Biochemist: How does a nanobody grip a site where exposed hydrophobic side chains lie among polar groups and strand backbone, all costly to strip of water? The target is a BON domain-containing protein from Mucilaginibacter.

Target sequence: MRADDKILKYIREELKWEPLLHDLCIAVAVKNGIVTLSGKTSGYRARRAATQAAGRVKGVKIIVDKIEVCLPVYDCLDDRIINIEITNALHWHGIVPSDKITATVKHGIVTLTGEADEPYQLETAINAISHLRGIKDIINHITIQQHPDALHRHREQAPGEYHN

Starting nanobody: QVQLQESGGGLVQAGDSLRLSCAASGRISSSNPMGWFRQAPGKEREFVAASNYYTYVADSVKGRFTISRNNAKNTVYLQMNSLKPEDTAVYYCVAAASKGRTIYVGESAFDYWGQGTQVTVSS

Structure prediction before any mutation:
Amino acid sequence: MRADDKILKYIREELKWEPLLHDLCIAVAVKNGIVTLSGKTSGYRARRAATQAAGRVKGVKIIVDKIEVCLPVYDCLDDRIINIEITNALHWHGIVPSDKITATVKHGIVTLTGEADEPYQLETAINAISHLRGIKDIINHITIQQHPDALHRHREQAPGEYHN
Amino acid sequence: QVQLQESGGGLVQAGDSLRLSCAASGRISSSNPMGWFRQAPGKEREFVAASNYYTYVADSVKGRFTISRNNAKNTVYLQMNSLKPEDTAVYYCVAAASKGRTIYVGESAFDYWGQGTQVTVSS
């Protein structure tokens, strides 16, 4: 069996057993360890689950994600409504510093910007919103603030008085 | 605390060559995928190329663009040959926070973005 044929077989098995991809048809092409995924999913979590499943297979070099998120009519939401849902979800979690994280939504694509203190806060924020209706993709531009005590904790207070 | 600094952009004539470079600072090593996206006026961002253990170049520029990496300098390069007016765009250096050999081709796969460098190709 050729290496690409083994990769294709194992990716199809990984996709078959993925719970979020139940009843979904994801087309898989493999050439020289370059995997192309195509087809349609009903949400962002399913799209992410497909690329992650393919990435677990030995021999995969490149994953080209051409999966389209096609929302059912009932999940097609105005970007403004999606933004309200995101803001509420981040606020209710309490772990996420909602005053430091800004979400913008354009055509169902969410861009997160801002700062988090710890990596788990970022993962929590993504997990809190990844199931919300209307989301096609989440782009993470959140920075993890390193605690370089020499820069942040040891800065003298005097320079910060100019704004008052 | 990751910063990506692009350089090498500019105005060139169709058929010319140009070399972009991007130096990474902070927690980016040879195990983090680095690459390039571009955005032409009025268009969406487009994947161009990425490199770590493997390399991948988008079909739209395959044969004309080459990506390379100097791990000692933590710098990625995009060699652009046979430039066309349709290559006019802002080129963004990108890097993934995740380490690994597999390159994921998609905007959401890259956590760090440079400010971009303008490439203009006149006819």
């Amino acid at each position: 069996m050729r290496a690409d044929d083994k990769i294709l077989k194992y990716i199809r098995e990984e996709l078959k057993w993925e719970p979020l991809l139940h009843d979904l048809c994801i087309a898989v092409a493999v050439k020289n360890g370059i995997v192309t995924l195509s087809g349609k999913t009903s949400g962002y979590r399913a799209r992410r689950a497909a690329t992650q499943a393919a990435g677990r297979v030995k021999g995969v070099k490149i994953i080209v994600d051409k999966i389209e998120v096609c929302l059912p009519v009932y999940d097609c939401l105005d970007d403004r409504i999606i933004n309200i849902e995101i803001t509420n979800a981040l606020h209710w979690h309490g772990i996420v510093p909602s005053d430091k994280i800004t979400a913008t939504v354009k055509h169902g694509i969410v861009t997160l910007t801002g700062e988090a203190d710890e990596p788990y806060q970022l993962e929590t924020a993504i997990n809190a919103i990844s199931h919300l209706r209307g989301i096609k993709d989440i782009i993470n531009h959140i920075t993890i603030q390193q605690h370089p005590d020499a820069l942040h904790r040891h800065r003298e207070q005097a320079p910060g008085e100019y704004h008052n | 605390q990751v910063q990506l600094q692009e350089s090498g952009g500019g105005l060139v004539q169709a058929g010319d060559s140009l070399r972009l470079s991007c130096a990474a600072s902070g927690r980016i090593s040879s195990s983090n995928p680095m690459g390039w996206f571009r955005q032409a006026p009025g268009k969406e961002r487009e994947f161009v190329a990425a490199s770590n253990y493997y390399t991948y170049v988008a079909d739209s520029v395959k044969g004309r663009f080459t990506i390379s990496r100097n791990n000692a300098k933590n710098t990625v390069y995009l060699q652009m040959n046979s430039l066309k007016p349709e290559d006019t765009a802002v080129y963004y250096c990108v890097a993934a926070a995740s380490k690994g050999r597999t390159i994921y081709v998609g905007e959401s796969a890259f956590d760090y973005w440079g400010q971009g460098t303008q490439v203009t190709v006149s006819s």

Structural biologist: Every structure and outcome here is computed, not measured. Numbering is sequential along each chain. Initially, the binder's CDR3 pairs backbone to backbone with target Lys61 and Ile63, while its CDR2 Tyr56 rests on target Ile34, Ile62 and Val64. This design is our baseline until a variant beats it.

Biochemist: With arginine in place of Ser98, proline in place of Lys99 and serine in place of Glu107, all in CDR3, is binding more or less avid?

Structural biologist: Less avid, by prediction. Position 107 trades packing on target Ile139 for a hydrogen bond to target Asp137. The other two make no lasting contact, and blame cannot be apportioned.

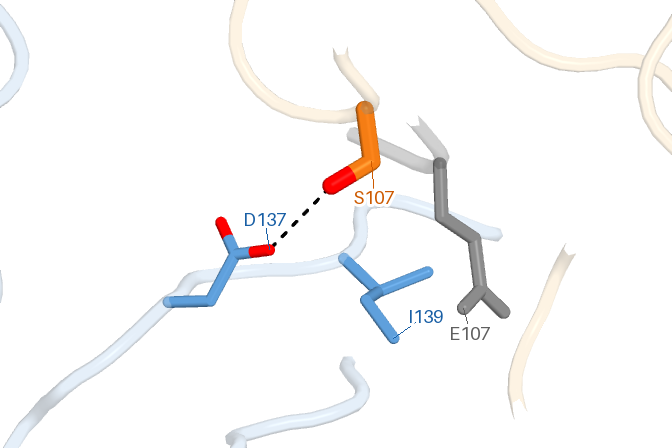
Serine in place of Glu107 near Asp137 and Ile139, with the old side chain gray, the new orange and target residues blue. In every panel, a dashed line is a polar contact in that particular model; the text goes by what most predictions agree on, which may be fewer bonds.

Biochemist: Does serine in place of CDR3's Gly106 tighten or loosen binding?

Structural biologist: It tightens predicted binding and becomes the baseline. Glycine had no steady contact and serine only grazes target Asp65, but binder Val105 gains a backbone hydrogen bond to that residue. Serine, being less flexible, may steady the strand pairing.

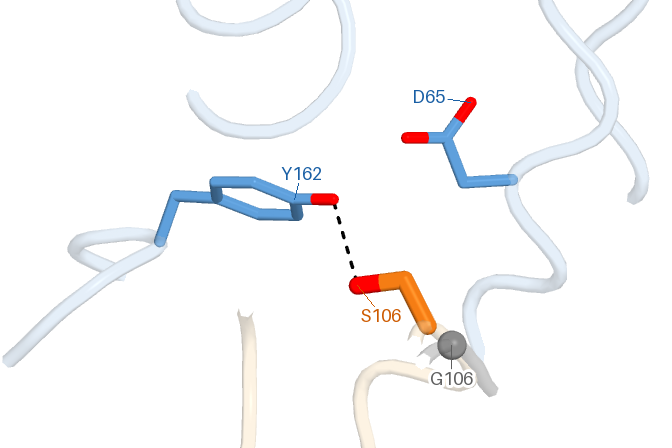
Serine in place of Gly106, with target Asp65 and Tyr162.

Biochemist: Where does serine in place of Glu107 stand alone?

Structural biologist: Behind the baseline, as modelled. Serine bonds to target Asn140's backbone, but glutamate's packing on target Ile139 goes, as does binder Ser108's hydrogen bond to target Asp137. Here the exchange apparently doesn't pay.

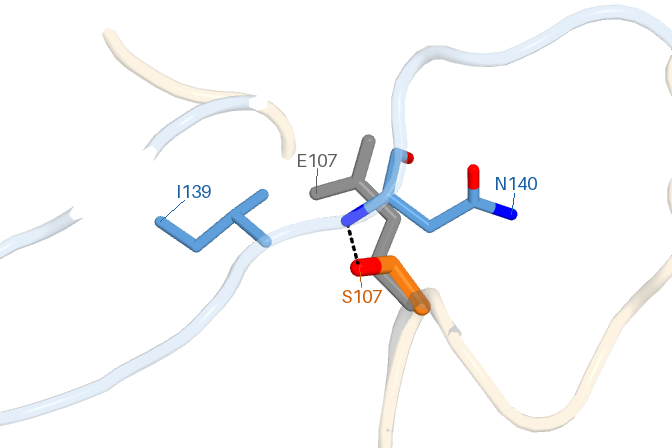
Serine in place of Glu107 near target Ile139 and Asn140, the old binder overlaid on the new pose.

Biochemist: Does lysine in place of CDR2's Tyr53 make the binder less sticky?

Structural biologist: Yes, less sticky in the prediction. The pose shifts, but neither residue steadily touches the target, so contacts don't explain it.

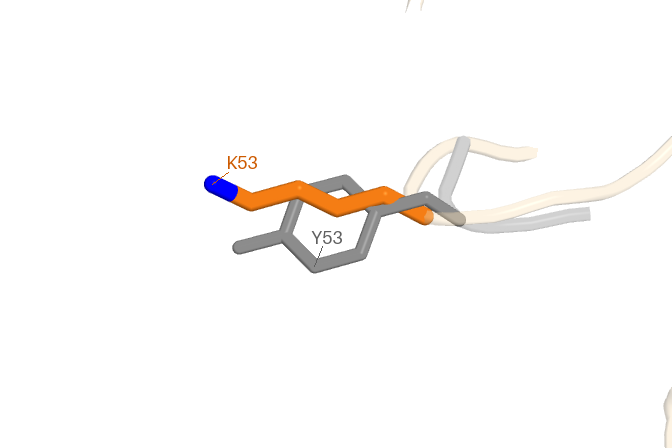
Lysine in place of Tyr53, with no target residue close enough to draw.

Biochemist: Would asparagine in place of Ser98 disrupt binding?

Structural biologist: No, predicted binding looks undisturbed, and the baseline stays. Only a glancing contact with target Asn164 disappears.

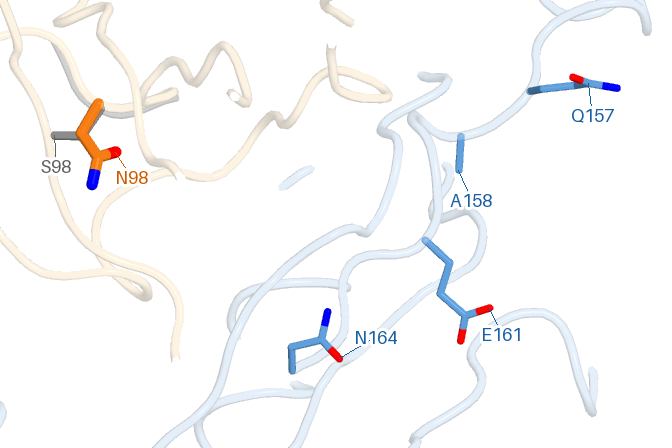
Asparagine in place of Ser98, with target Gln157, Glu161 and Asn164.

Biochemist: Is glutamate in place of CDR3's Ser108 more or less avid?

Structural biologist: Less avid, the model says. Its hydrogen bond moves from target Asp137 to target Tyr44. Despite new contacts elsewhere, binder Val105 loses target Asp65, and framework Trp113 leaves target His141. A carboxylate may be unwelcome near Asp137.

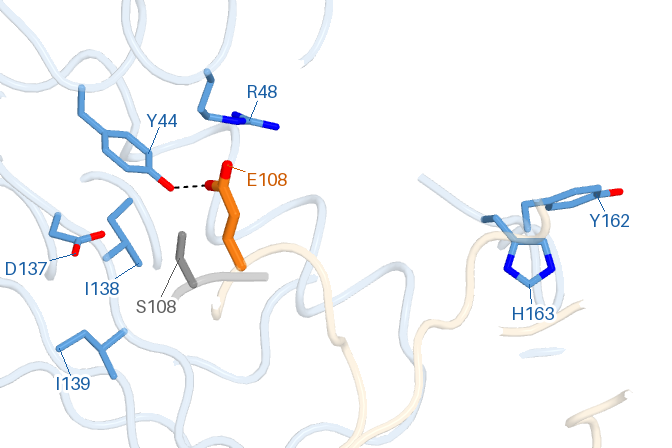
Glutamate in place of Ser108, with target Tyr44 and Asp137.

Biochemist: Within CDR3, do serine in place of Tyr104, asparagine in place of Ser108 and tryptophan in place of Tyr112 tighten or loosen binding?

Structural biologist: They loosen it greatly in the prediction, leaving no reliable pose. Tyr104 covered target Thr51, Gly55 and Ile63, Ser108 bonded to target Asp137, and Tyr112 had no steady partner. Losing the ring at 104 is a plausible but unisolated cause.

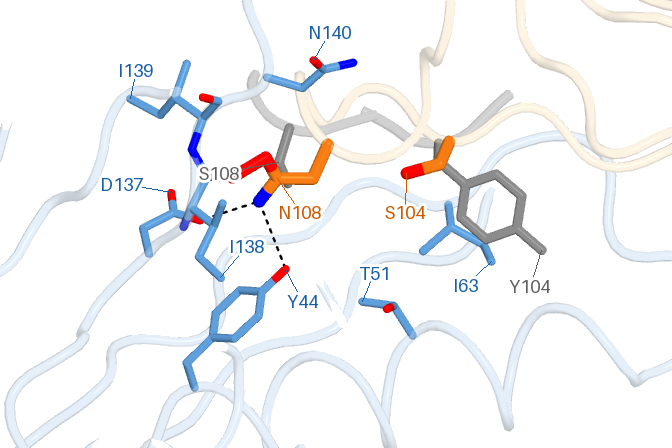
Asparagine in place of Ser108 and serine in place of Tyr104, with target Thr51, Ile63 and Asp137.

Biochemist: Where does CDR3 leucine in place of Ile103 stand, with lysine in place of Tyr104 and tyrosine in place of Ser108?

Structural biologist: Behind, by computation. Leucine preserves the strand pairing and the packing on target Ile62. Lysine merely brushes target Ile63, while Tyr108 takes up target Thr51 instead of Asp137. Binder Glu107 also nears that aspartate, so repulsion may compound the lost packing.

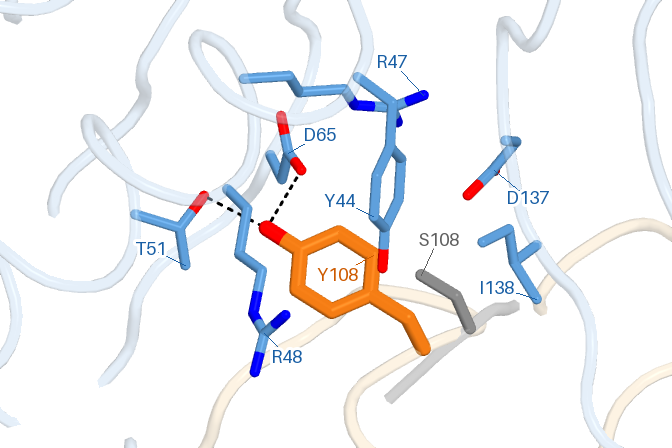
Tyrosine in place of Ser108, with target Thr51 and Asp137.

Biochemist: Is the binder less sticky with proline in place of CDR3's Thr102?

Structural biologist: Yes, predictably weaker in the model. Proline packs more widely, against target Gly55 and Val60 through Ile63, but cannot donate threonine's hydrogen bond to Val60's backbone. Bonds to target Asp65 and Asp137 also go. Extra packing seemingly cannot compensate.

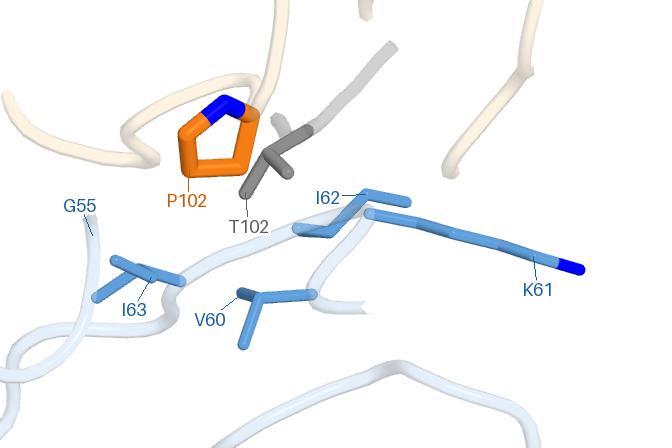
Proline in place of Thr102, with target Gly55, Val60 and Ile63.

Biochemist: Would asparagine in place of Tyr56 disrupt binding, alongside CDR3 glycine in place of Asp111 and glutamate in place of Tyr112?

Structural biologist: Yes, predicted binding suffers severely, and no pose is trustworthy. Asp111 only skimmed target Asn140 and Tyr112 had no steady contact, so suspicion falls on small, polar asparagine, ill suited to covering target Ile34, Ile62 and Val64.

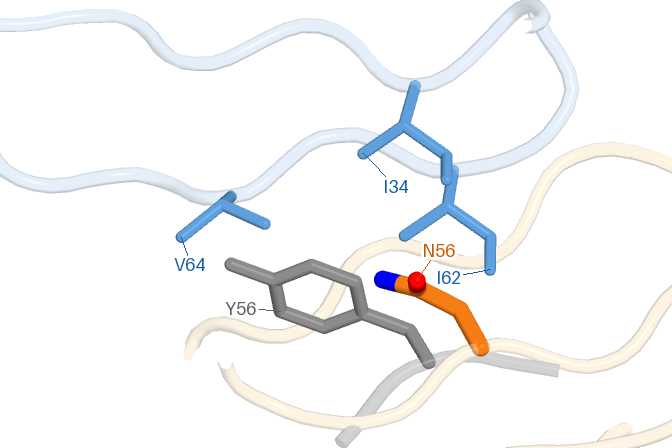
Asparagine in place of Tyr56, with target Ile34, Ile62 and Val64.

Biochemist: Is binding more or less avid with tyrosine in place of Ser98, threonine in place of Val105 and glutamate in place of Ser108?

Structural biologist: Less avid, as computed. Tyr98 reaches target His163. Thr105 bonds to the backbone of target Ile63 and Asp65 but loses valine's packing on Ile63. Glu108 gives up target Asp137; it was unfavorable alone, so the others may be blameless.

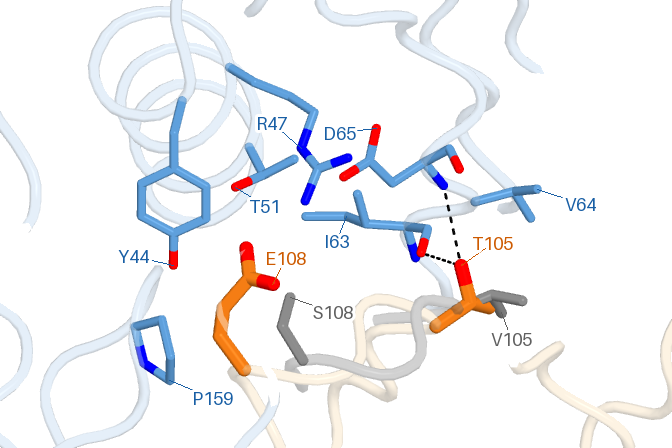
Threonine in place of Val105 and glutamate in place of Ser108, with target Tyr44, Ile63 and Asp65.

Biochemist: Does tyrosine in place of CDR3's Arg101 tighten or loosen binding?

Structural biologist: It loosens it, by the look of the prediction. The pose moves, yet both residues just graze target Lys61, leaving the cause unclear.

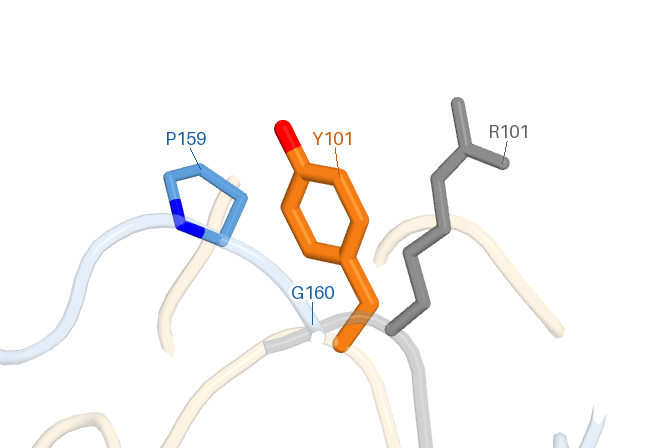
Tyrosine in place of Arg101, with target Pro159 and Gly160.

Biochemist: Where does phenylalanine in place of Ser98 stand?

Structural biologist: About level in the model, so the baseline stays. The ring finds no steady partner, and serine's faint touch on target Asn164 seems dispensable.

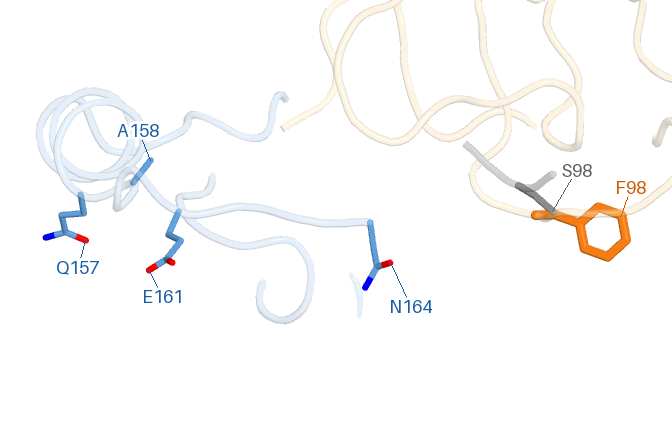
Phenylalanine in place of Ser98, with target Gln157, Glu161 and Asn164.

Biochemist: Do CDR3 glycine in place of Ala97, serine in place of Glu107 and threonine in place of Ser108 make the binder less sticky?

Structural biologist: No, it is predicted to be stickier, and all three enter the baseline. Position 97 stays out of steady contact. Ser107 leaves target Ile139 to bond with target Asn140's backbone, while binder framework Glu44 covers Ile139. Thr108, with its extra methyl, swaps the Asp137 bond for packing on target Ile126 and Ile138. Binder Phe110's backbone also bonds to Asn140, though Val105 loses target Asp65. Ser107 was unfavorable alone, so context appears to matter, and no single replacement earns the credit.

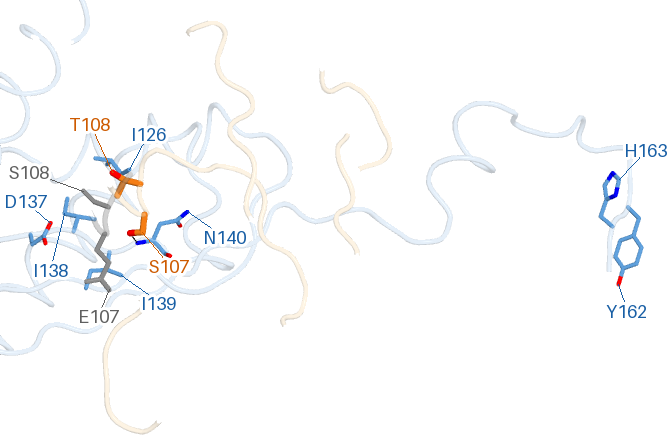
Threonine in place of Ser108 and serine in place of Glu107, with target Ile126, Ile138 and Asn140.

Biochemist: Would CDR1 glycine in place of Ser31, lysine in place of Tyr53 and proline in place of Lys99 disrupt binding?

Structural biologist: Yes, badly, in the prediction. None of these positions holds the target before or after, and binder Gln3 losing target Gln146 hardly explains so much. Loop shape may be responsible.

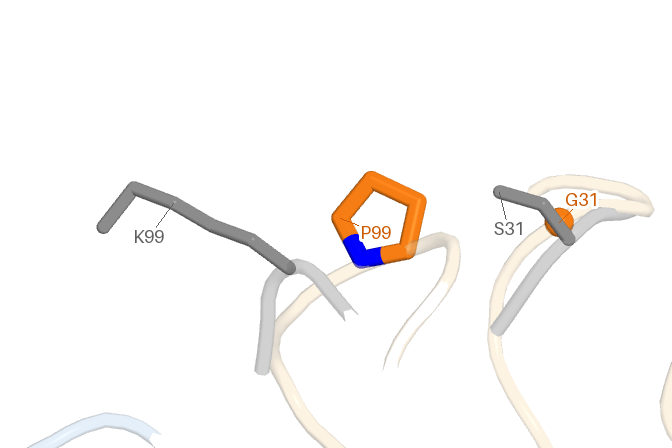
Proline in place of Lys99 and glycine in place of Ser31, the old binder overlaid on the new pose, with no target residue close enough to draw.

Biochemist: Is binding more or less avid with phenylalanine in place of Tyr56, aspartate in place of Thr108 and leucine in place of CDR3's Phe110?

Structural biologist: Far less avid, by prediction, with no dependable pose. Phenylalanine keeps a ring at 56, and Phe110 bonded through its backbone. A charge where threonine met target Ile126 and Ile138 seems the likeliest problem, though it isn't isolated.

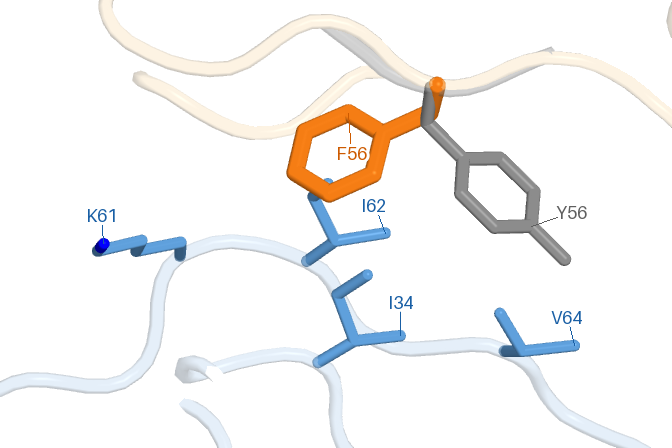
Phenylalanine in place of Tyr56, overlaid on the earlier pose, with target Ile34, Ile62 and Val64.

Biochemist: Do CDR2 arginine in place of Tyr54, glutamine in place of Arg101 and valine in place of Thr102 tighten or loosen binding?

Structural biologist: They loosen modelled binding greatly. Position 54 leaves target Lys61 for target Asn32, and 101 remains marginal. Valine still packs on target Ile63 but lacks a hydroxyl for target Val60's backbone. That echoes proline, although the causes here are entangled.

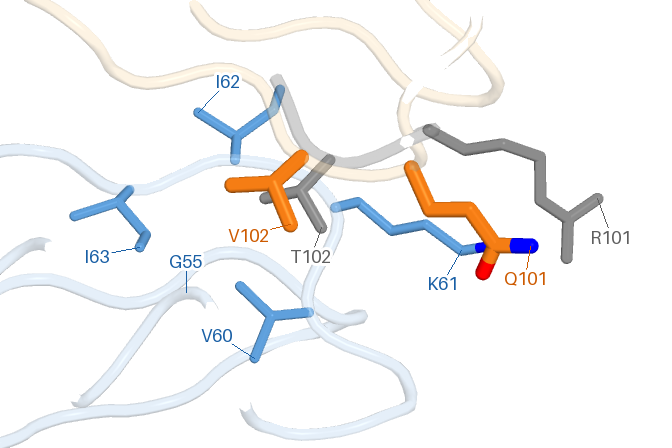
Valine in place of Thr102 and glutamine in place of Arg101, with target Val60, Lys61 and Ile63.

Biochemist: Which design is best overall?

Structural biologist: The one carrying Gly97, Ser106, Ser107 and Thr108, predicted to bind far better than the start, with a confidently modelled interface.

Final sequence: QVQLQESGGGLVQAGDSLRLSCAASGRISSSNPMGWFRQAPGKEREFVAASNYYTYVADSVKGRFTISRNNAKNTVYLQMNSLKPEDTAVYYCVAAGSKGRTIYVSSTAFDYWGQGTQVTVSS

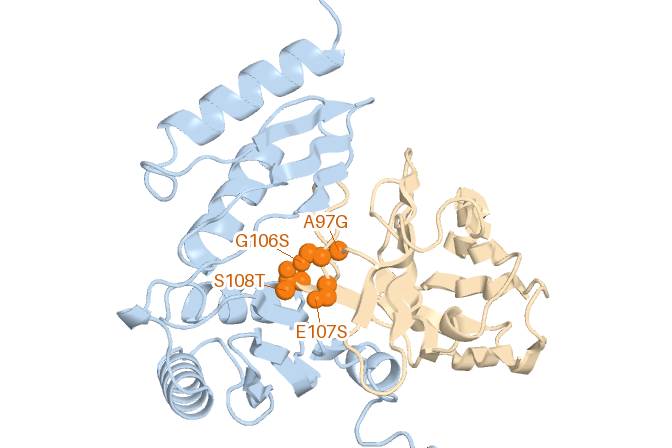
The final complex, target pale blue and binder pale orange, with side chains that differ from the start as orange spheres.

Biochemist: So what does this target want?

Structural biologist: The predictions favor a CDR3 strand whose hydrophobic residues at 103 and 105 pair with target Lys61 and Ile63, preceded by a hydroxyl at 102 for target Val60. They favor retaining tyrosines at binder 54, 56 and 104 over the target's Lys61, Ile34–Ile62–Val64 patch and Ile63, respectively. Serine suits 106, and serine at 107 with threonine at 108, alongside Gly97, engages target Asn140, Ile126 and Ile138. Binder position 98 looks tolerant. They disfavor acids at 108, losing the hydroxyl at 102, and assuming that residues with little contact, such as binder Tyr53 and Arg101, are free to change.